Side-chain swaps in an antibody against a metalloprotease domain

The target is the P/Homo B domain of the transglutaminase-activating metalloprotease from Streptomyces mobaraensis.

Target sequence: TVNTTGGGSVFENTTQVAIPDAGAAVTSPIVVTRSGNGPSALKVDVNITHTYRGDLTIDLVAPNGKTWRLKNSDAWDSAADVSETYTVDASSVSANGTWKLKVQDVYSGDSGTIDKWRLTF

Starting antibody Fv, with each chain numbered sequentially: VH: EVQLVQSGAEVKKPGSSVKVSCKASGGSSGKYLISWVRQAPGQGLEWMGGIPNTFGITNYAQKFQGRVTITADESTSTAYMELSSLRSEDTAVYYCARWSKIPGNPGGIDISWGQGTLVTVSS VL: NFMLTQPHSVSESPGKTVTISCTRSSGSIRSNDVYWYQQRPGSAPTTVIYRFINRASGVPDRFSGSIDSSSNSASLTISGLKTEDEADYYCQSYDRSVREVVFGGGTKLTVL

Predicted structure:
Amino acid sequence: TVNTTGGGSVFENTTQVAIPDAGAAVTSPIVVTRSGNGPSALKVDVNITHTYRGDLTIDLVAPNGKTWRLKNSDAWDSAADVSETYTVDASSVSANGTWKLKVQDVYSGDSGTIDKWRLTF
Amino acid sequence: EVQLVQSGAEVKKPGSSVKVSCKASGGSSGKYLISWVRQAPGQGLEWMGGIPNTFGITNYAQKFQGRVTITADESTSTAYMELSSLRSEDTAVYYCARWSKIPGNPGGIDISWGQGTLVTVSS
Amino acid sequence: NFMLTQPHSVSESPGKTVTISCTRSSGSIRSNDVYWYQQRPGSAPTTVIYRFINRASGVPDRFSGSIDSSSNSASLTISGLKTEDEADYYCQSYDRSVREVVFGGGTKLTVL
């Protein structure tokens, strides 16, 4: 189920998505209704529960398929959970359409969920 | 339980290189990290760098960048640390430590230490 | 780019309780996990606590870890002190901004 909320500049998805342990990437969509291109400083707030955040890669995928790597994996980073704000330059991309947060757990032994994420134009 | 056995003590001249090995035996196979940590006489622990056993980025402490090379051979379960351009202040005990996830225990971490390898650099 | 500061030494009598602090110089102590190691004289280090509070296998209940956000520190507490606890203790964390492991300077525990 895809959920989007927000008037004008803020859009979020609060539906949890399970992240398989060492499995295929999962996505969480946000449908954005907004004319024009994205801003040069598109704000991406991400909340993930996970027992080993270093296992995770996180990408933002624009409606046209352009992808930004928000977080690389880091085998040394054993801390739990992701609660981060990322910024990307989305000025070359039309804002209108379906954006996706793509998360993959790339090492075995831990698991988690995408709890929520938010785009602020 | 995982046992880490390091190569024997070495006496080196200034300007030369040393390569210390760290072989894992026992325990289960899987993903792990190997750290190299040294301890000069009477001093504390100093991290030098480390390497995951799978494809990944080897991290080096800035202090040793350019002088240390850390490698691993998964087929022999052995990690190596090579320190070049040795100086007398490199005299220390060099430890490997293996950091791995505990199977079936999310968030669980097992850290085993090797016995240490004394490297003496005498002028 | 942070340092971990520990007291140089602590001492206490058998049966009593000691706490060893590990204070992070910049950024939050909660940003990356803190680990604790014990090193008895002449021996390799052994792991006592992983990820702030979890005892390593075989470590007695009298060893515990904690966090104090107000002082920006983690602590190792040893209750019911025994003479065999006499050792150096090191905390360790990870600075993900520079991808470096950071050790504290170590604390010599004397059991009188």
């Amino acid at each position: 189920t895809v959920n989007t909320t927000g008037g004008g500049s803020v859009f979020e998805n609060t539906t949890q998505v399970a992240i398989p342990d060492a499995g295929a990437a999962v996505t969480s969509p946000i449908v954005v209704t907004r004319s024009g291109n994205g801003p040069s400083a598109l704000k991406v707030d991400v909340n993930i529960t996970h027992t080993y955040r270093g296992d995770l890669t996180i990408d933002l995928v624009a409606p046209n398929g352009k992808t930004w790597r928000l977080k690389n994996s880091d085998a040394w980073d054993s801390a739990a959970d992701v609660s981060e704000t990322y910024t990307v330059d989305a000025s070359s991309v039309s804002a209108n359409g379906t954006w996706k947060l793509k998360v993959q757990d790339v090492y075995s032994g831990d698991s988690g969920t995408i709890d929520k994420w938010r785009l602020t134009f | 339980e995982v046992q880490l056995v390091q190569s024997g003590a070495e006496v080196k001249k200034p300007g030369s290189s040393v390569k210390v090995s760290c072989k894992a035996s026992g325990g289960s196979s899987g993903k792990y990290l190997i750290s190299w940590v040294r301890q000069a006489p009477g001093q504390g622990l100093e991290w030098m760098g480390g390497i995951p056993n799978t494809f990944g980025i080897t991290n080096y402490a800035q202090k040793f960048q350019g002088r240390v090379t850390i490698t691993a051979d998964e087929s022999t379960s052995t990690a190596y640390m090579e320190l070049s351009s040795l100086r007398s202040e490199d005299t220390a005990v060099y430890y490997c430590a293996r950091w791995s996830k505990i199977p079936g225990n999310p968030g669980g971490i097992d850290i085993s230490w090797g016995q240490g390898t004394l490297v003496t650099v005498s002028s | 780019n942070f340092m971990l500061t520990q007291p140089h030494s602590v001492s206490e009598s058998p049966g009593k309780t000691v706490t060893i602090s590990c204070t992070r110089s910049s950024g939050s102590i909660r940003s990356n996990d803190v680990y604790w190691y014990q090193q008895r004289p002449g021996s390799a280090p052994t792991t006592v606590i992983y990820r702030f509070i979890n005892r390593a296998s075989g470590v007695p209940d009298r060893f515990s870890g904690s966090i104090d956000s107000s002082s920006n520190s983690a602590s190792l507490t040893i209750s019911g002190l025994k003479t065999e606890d006499e050792a150096d203790y090191y905390c360790q964390s990870y600075d993900r901004s520079v991808r470096e492991v950071v050790f504290g300077g170590g604390t010599k525990l004397t059991v009188l």

Every structure and binding outcome here is computed rather than measured.

Trial 1. What are heavy L33Y and light N32D likely to do to binding?

Result: Likely diminish it greatly. In the starting design, heavy L33 rests against target A75 and W76, and light N32 hydrogen-bonds to target D77. The variant cannot be placed reliably on the target, so its contacts are unknown. Tyrosine may be too bulky for the leucine's place, but this trial cannot separate the swaps.

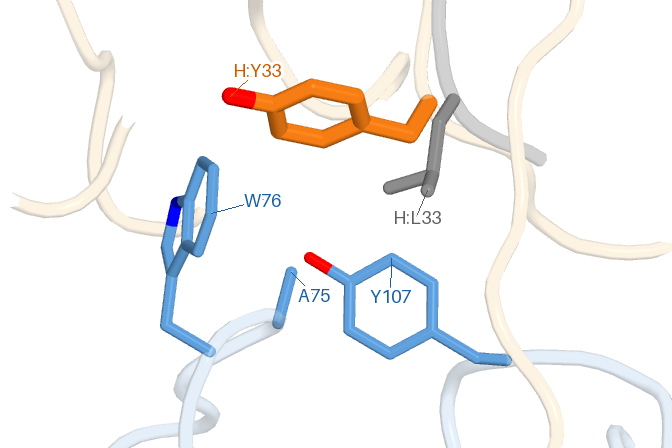
Heavy L33Y near target A75, W76 and Y107, with the old binder laid onto the new pose, the old side chain gray, the new one orange and target residues blue. Here and below, any dashes link polar atoms that lie close in one sampled model; the text follows the consensus of the predictions, so the two can differ.

Trial 2. Do heavy K31W, light Y94K and light R96D improve binding, or are they a liability?

Result: They are a large predicted liability against the starting design. Light Y94 hydrogen-bonds to target D74 and lies against D74, W76 and D77, whereas lysine offers only a bond to the W76 backbone. Light R96D replaces salt bridges to target D77 and E84 with a negative charge near D77. Heavy W31 reaches target Y52 and A75, but the losses at the acidic patch probably outweigh that.

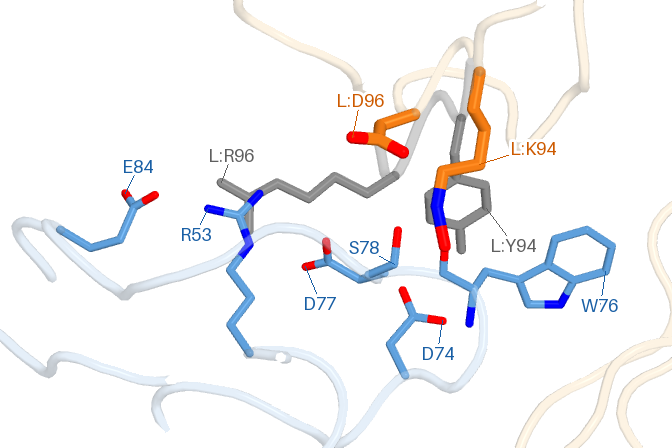
Light Y94K and R96D among target R53, D74, W76, D77 and E84.

Trial 3. Any binding benefit from heavy L33M, heavy N59L and light N32Q?

Result: No predicted benefit, no harm. Heavy M33 covers target A75 and W76 as leucine does, and heavy L59 still meets W76. The longer light Q32 hydrogen-bonds to target R53 as well as D77, while heavy W99 and light V101 lose their packing. Gains and losses may cancel, and the starting design stays.

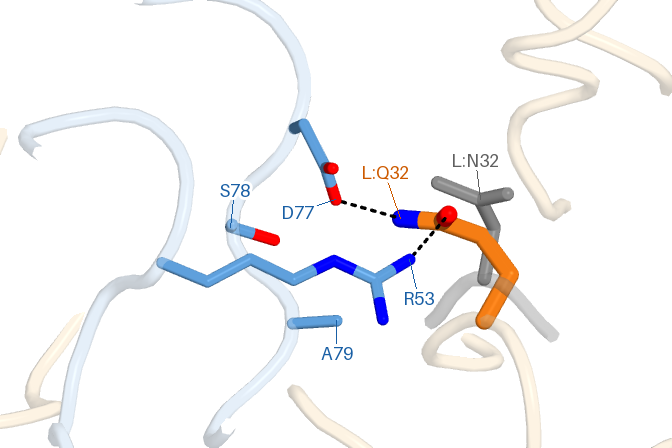
Light N32Q with target R53, D77, S78 and A79.

Trial 4. What is heavy L33F likely to do to binding?

Result: Likely diminish it. Phenylalanine touches the same target residues, A75 and W76, but its neighbours adjust: heavy P52 and F55 gain contacts, while heavy K31 leaves target Y107 and light V101 leaves target W76. A rigid ring may fit here less easily than leucine or flexible methionine, which would also agree with the tyrosine trial.

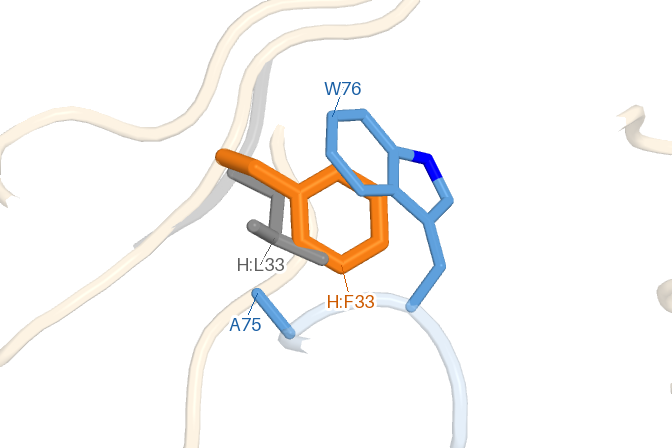
Heavy L33F beside target A75 and W76.

Trial 5. Does heavy K31F improve binding, or is it a liability?

Result: It improves predicted binding. Lysine touches only target Y107, whereas phenylalanine lies against Y52, A75 and Y107. Heavy F55 also settles against target V106 and Y107. A patch of tyrosine rings and an alanine methyl group plausibly suits a nonpolar ring better than a charged chain. The swap is kept, giving a new best design so far.

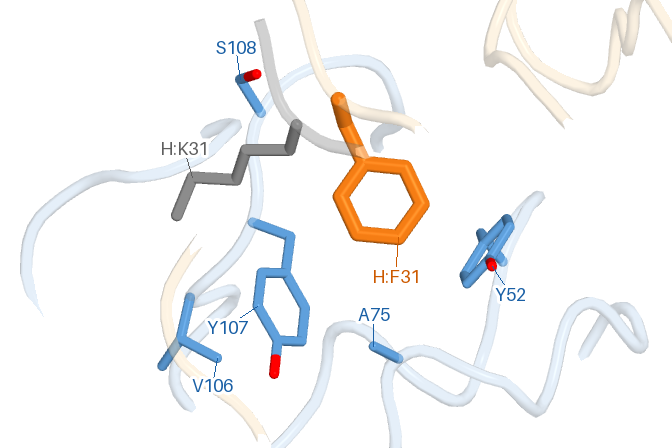
Heavy K31F with target Y52, A75, V106 and Y107.

Trial 6. Any binding benefit from light N32D alone?

Result: Neither benefit nor harm is predicted. Aspartate exchanges the hydrogen bond to target D77 for a salt bridge to target R53. It also puts a negative charge beside D77, which loses its salt bridge to light R96. With opposite charges so close together on the target, attraction and repulsion may balance. The swap is set aside.

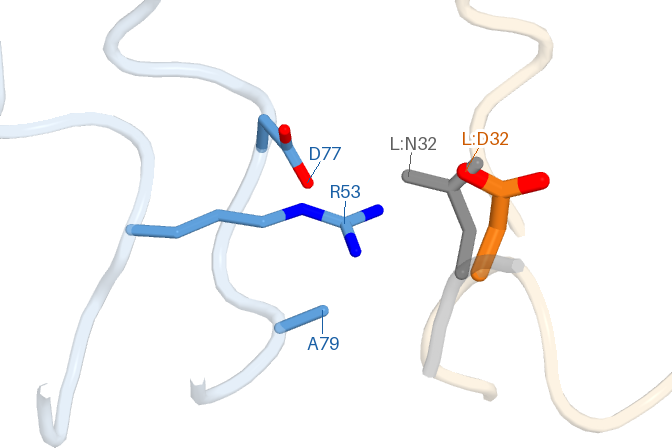
Light N32D near target R53, D77 and A79.

Trial 7. What is heavy W99I likely to do to binding?

Result: Likely nothing. In the best design so far, this tryptophan only grazes target Y52 and S78, and isoleucine makes no lasting contact. Despite its size, the ring seems to contribute little. The design stays as it is.

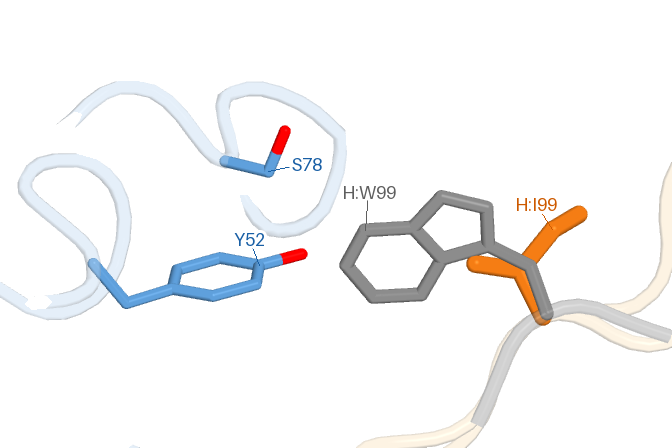
Heavy W99I with target Y52 and S78.

Trial 8. Does light D33N improve binding, or is it a liability?

Result: Neither; it is predicted to be neutral and is not kept. Aspartate hydrogen-bonds to target S78 and the backbone of A79. Asparagine lets go of A79 but bonds to both the side chain and backbone of S78. Hydrogen bonding to this loop appears to matter more than charge.

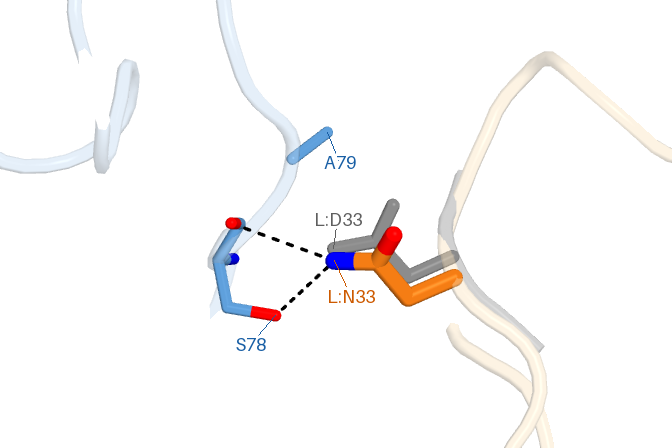
Light D33N beside target S78 and A79.

Trial 9. Any binding benefit from heavy K101H?

Result: None. It is a large predicted liability. Lysine forms salt bridges with target D55 and D110 and hydrogen-bonds to the backbone of target S108. Histidine still touches target Y52 and hydrogen-bonds to D110, but the salt bridges and the S108 bond disappear. Being shorter and mostly uncharged, it probably cannot satisfy this acidic site.

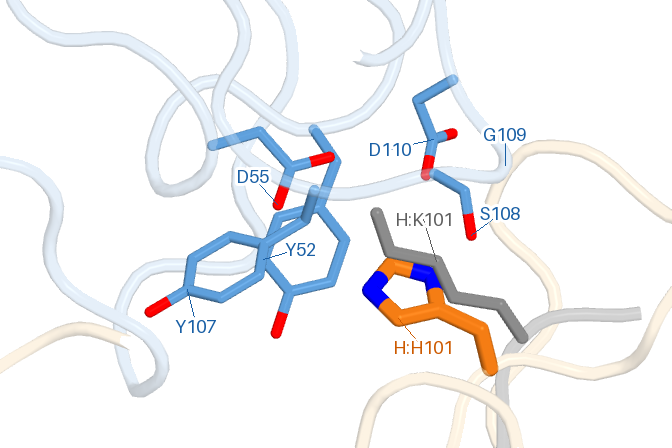
Heavy K101H among target Y52, D55, S108 and D110.

Trial 10. What are light D33N and light Y94F together likely to do to binding?

Result: Likely diminish it. Light N33 again bonds to target S78. Without the tyrosine hydroxyl, light F94 loses the hydrogen bond to target D74 and the packing against D74 and D77, retaining only W76. Since light D33N alone is neutral, the missing hydroxyl is the likelier cause, though the swaps may interact.

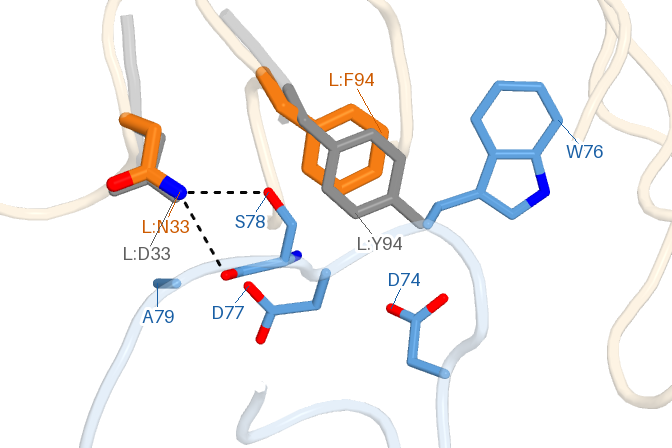
Light Y94F and D33N with target D74, W76, D77, S78 and A79.

Trial 11. Do heavy K101A and light N32Q improve binding, or are they a liability?

Result: They are a severe liability in the prediction. Heavy A101 merely touches target S108, the salt bridges to target D55 and D110 are gone, and the antibody shifts on the target. Light Q32 hydrogen-bonds to target D77 and S78. Given the histidine result, and the neutral combination that includes light Q32, suspicion falls mainly on losing the lysine.

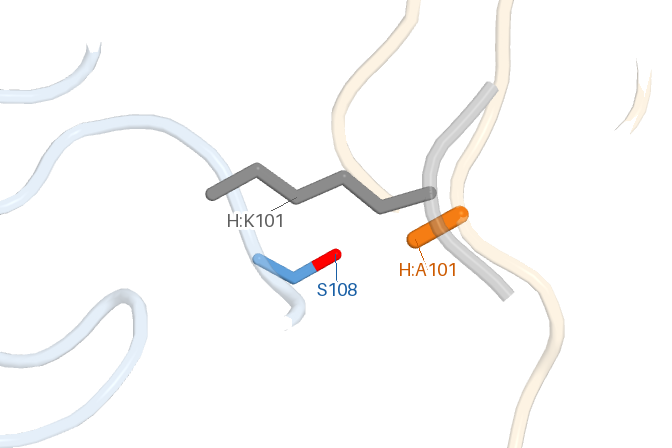
Heavy K101A near target S108, with the old binder laid onto the new pose.

Trial 12. Any binding benefit from heavy I51V?

Result: No benefit and no harm are expected. Isoleucine and valine both just brush target W76, so trimming one carbon probably matters little. Heavy F55 loses touch with target Y107 at no evident cost. The swap is not carried forward.

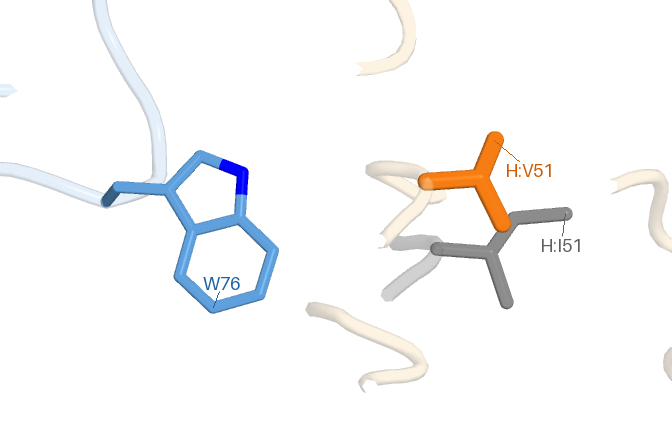
Heavy I51V beside target W76.

Trial 13. What are heavy G50Y, heavy P106S and light D33L likely to do to binding?

Result: Likely diminish it sharply. Beforehand, heavy G50 sits at the edge of target W76, heavy P106 leans on target T51, and light D33 hydrogen-bonds to target S78 and A79. No trustworthy arrangement emerges for the variant, so new contacts cannot explain the loss. Crowding from tyrosine, a looser loop without proline and a leucine side chain unable to hydrogen-bond are all possible causes.

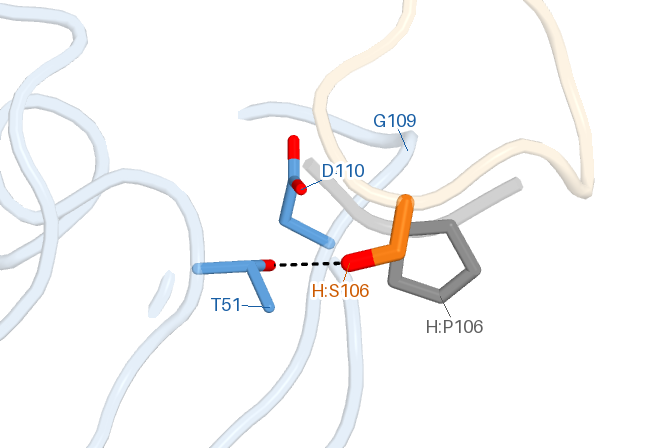
Heavy P106S with target T51, G109 and D110.

Trial 14. Do heavy F31Y and light N32D improve binding, or are they a liability?

Result: They are a predicted liability. Heavy Y31 gains a hydrogen bond to the backbone of target A75 but leaves target Y52, and heavy F55 comes away from target V106 and Y107. Light D32 makes the same exchange of charge contacts that is neutral alone. This suggests that the added hydroxyl draws the ring out of a better packing position.

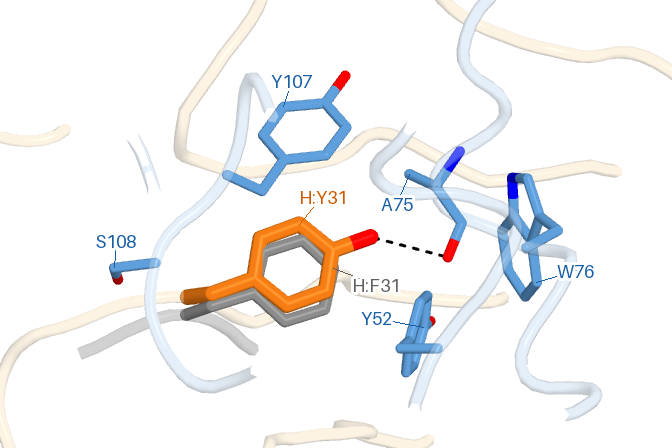
Heavy F31Y among target Y52, A75, W76 and Y107.

Trial 15. Any binding benefit from heavy P52E, light R30G and light N32D?

Result: Yes, a predicted benefit. Heavy P52 hardly reaches target A75 and W76, whereas glutamate lies against A75 and Y107 and hydrogen-bonds to Y107. Heavy F31 gains a bond from its backbone to target S108, and heavy K101 gains one to the backbone of target G109. Light D32 pairs with target R53, still close to D77, while light R96 loses its salt bridges. Light position 30 has no stable contact before or after.

Because light N32D alone is neutral, the glutamate is a plausible contributor, but no variant isolates it. All three swaps enter the best design so far.

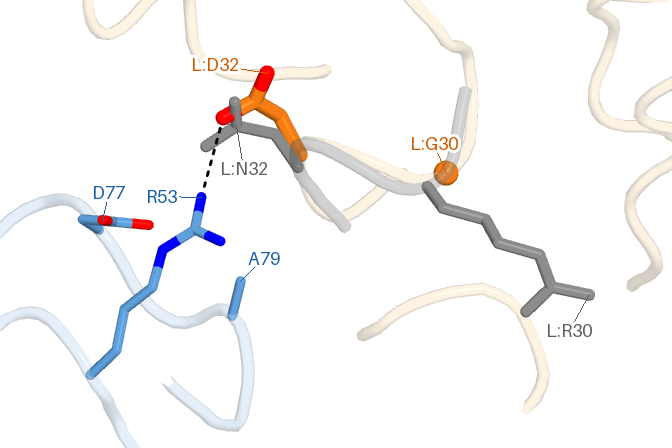
Light N32D and R30G with target R53, D77 and A79.

Trial 16. What are heavy W99L and light I53T likely to do to binding?

Result: Likely enhance it slightly, and both are kept. Heavy W99 by now has no persistent contact, and leucine only skims target Y52. Light position 53 holds no lasting contact with either side chain. Light R96 regains its salt bridge to target E84, but the swapped residues' own contacts do not explain the small gain.

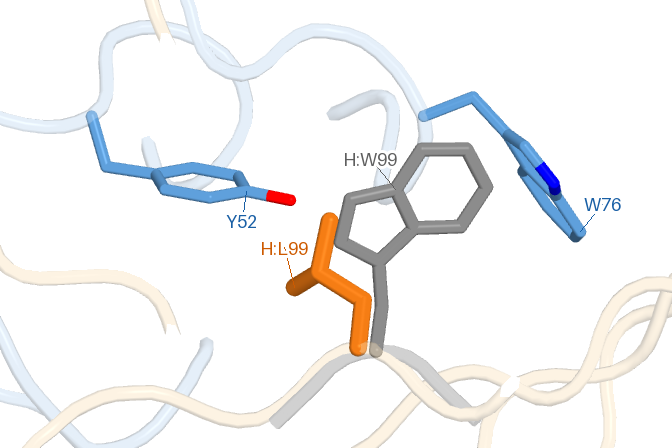
Heavy W99L near target Y52 and W76.

The best design overall comes from trial 16 and carries heavy K31F, P52E and W99L with light R30G, N32D and I53T. It is predicted to bind far better than the start, with a confidently modelled interface.

Final sequence: VH: EVQLVQSGAEVKKPGSSVKVSCKASGGSSGFYLISWVRQAPGQGLEWMGGIENTFGITNYAQKFQGRVTITADESTSTAYMELSSLRSEDTAVYYCARLSKIPGNPGGIDISWGQGTLVTVSS VL: NFMLTQPHSVSESPGKTVTISCTRSSGSIGSDDVYWYQQRPGSAPTTVIYRFTNRASGVPDRFSGSIDSSSNSASLTISGLKTEDEADYYCQSYDRSVREVVFGGGTKLTVL

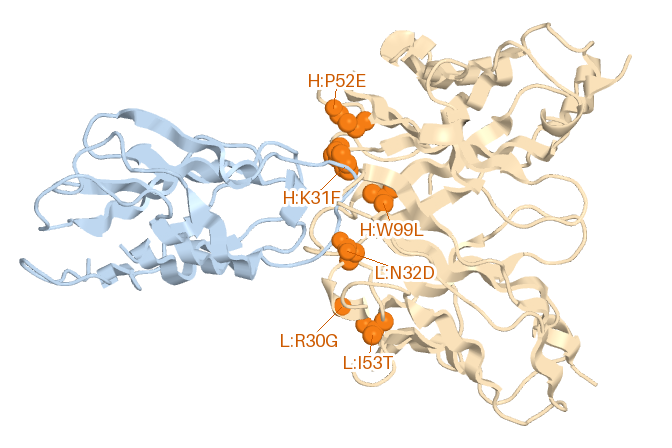
The whole final complex, with the target pale blue, the binder pale orange and side chains that differ from the start as orange spheres.

So what does this target want from a binder? The predictions favor lysine at heavy 101, carrying a positive charge to target D55 and D110, and phenylalanine at heavy 31, covering target Y52, A75 and Y107. Heavy E52, T54 and F55 add packing around target Y107, although the glutamate's hydrogen bond is absent from the final model. Against target A75 and W76, they favor a nonpolar, nonaromatic side chain such as leucine at heavy 33.

On the light chain, they favor tyrosine at 94, with its hydroxyl reaching target D74, and a hydrogen-bonding aspartate or asparagine at 33 for target S78. Light R96 supplies a positive charge near target D77 and E84. Light 32 accepts several polar side chains, and heavy 99 does not need a large ring.

The predictions argue against replacing heavy K101 or putting an aromatic ring at heavy 33. Less firmly, because the evidence comes from combined swaps, they also discourage adding a hydroxyl to heavy F31, removing the one on light Y94, and making light 96 acidic.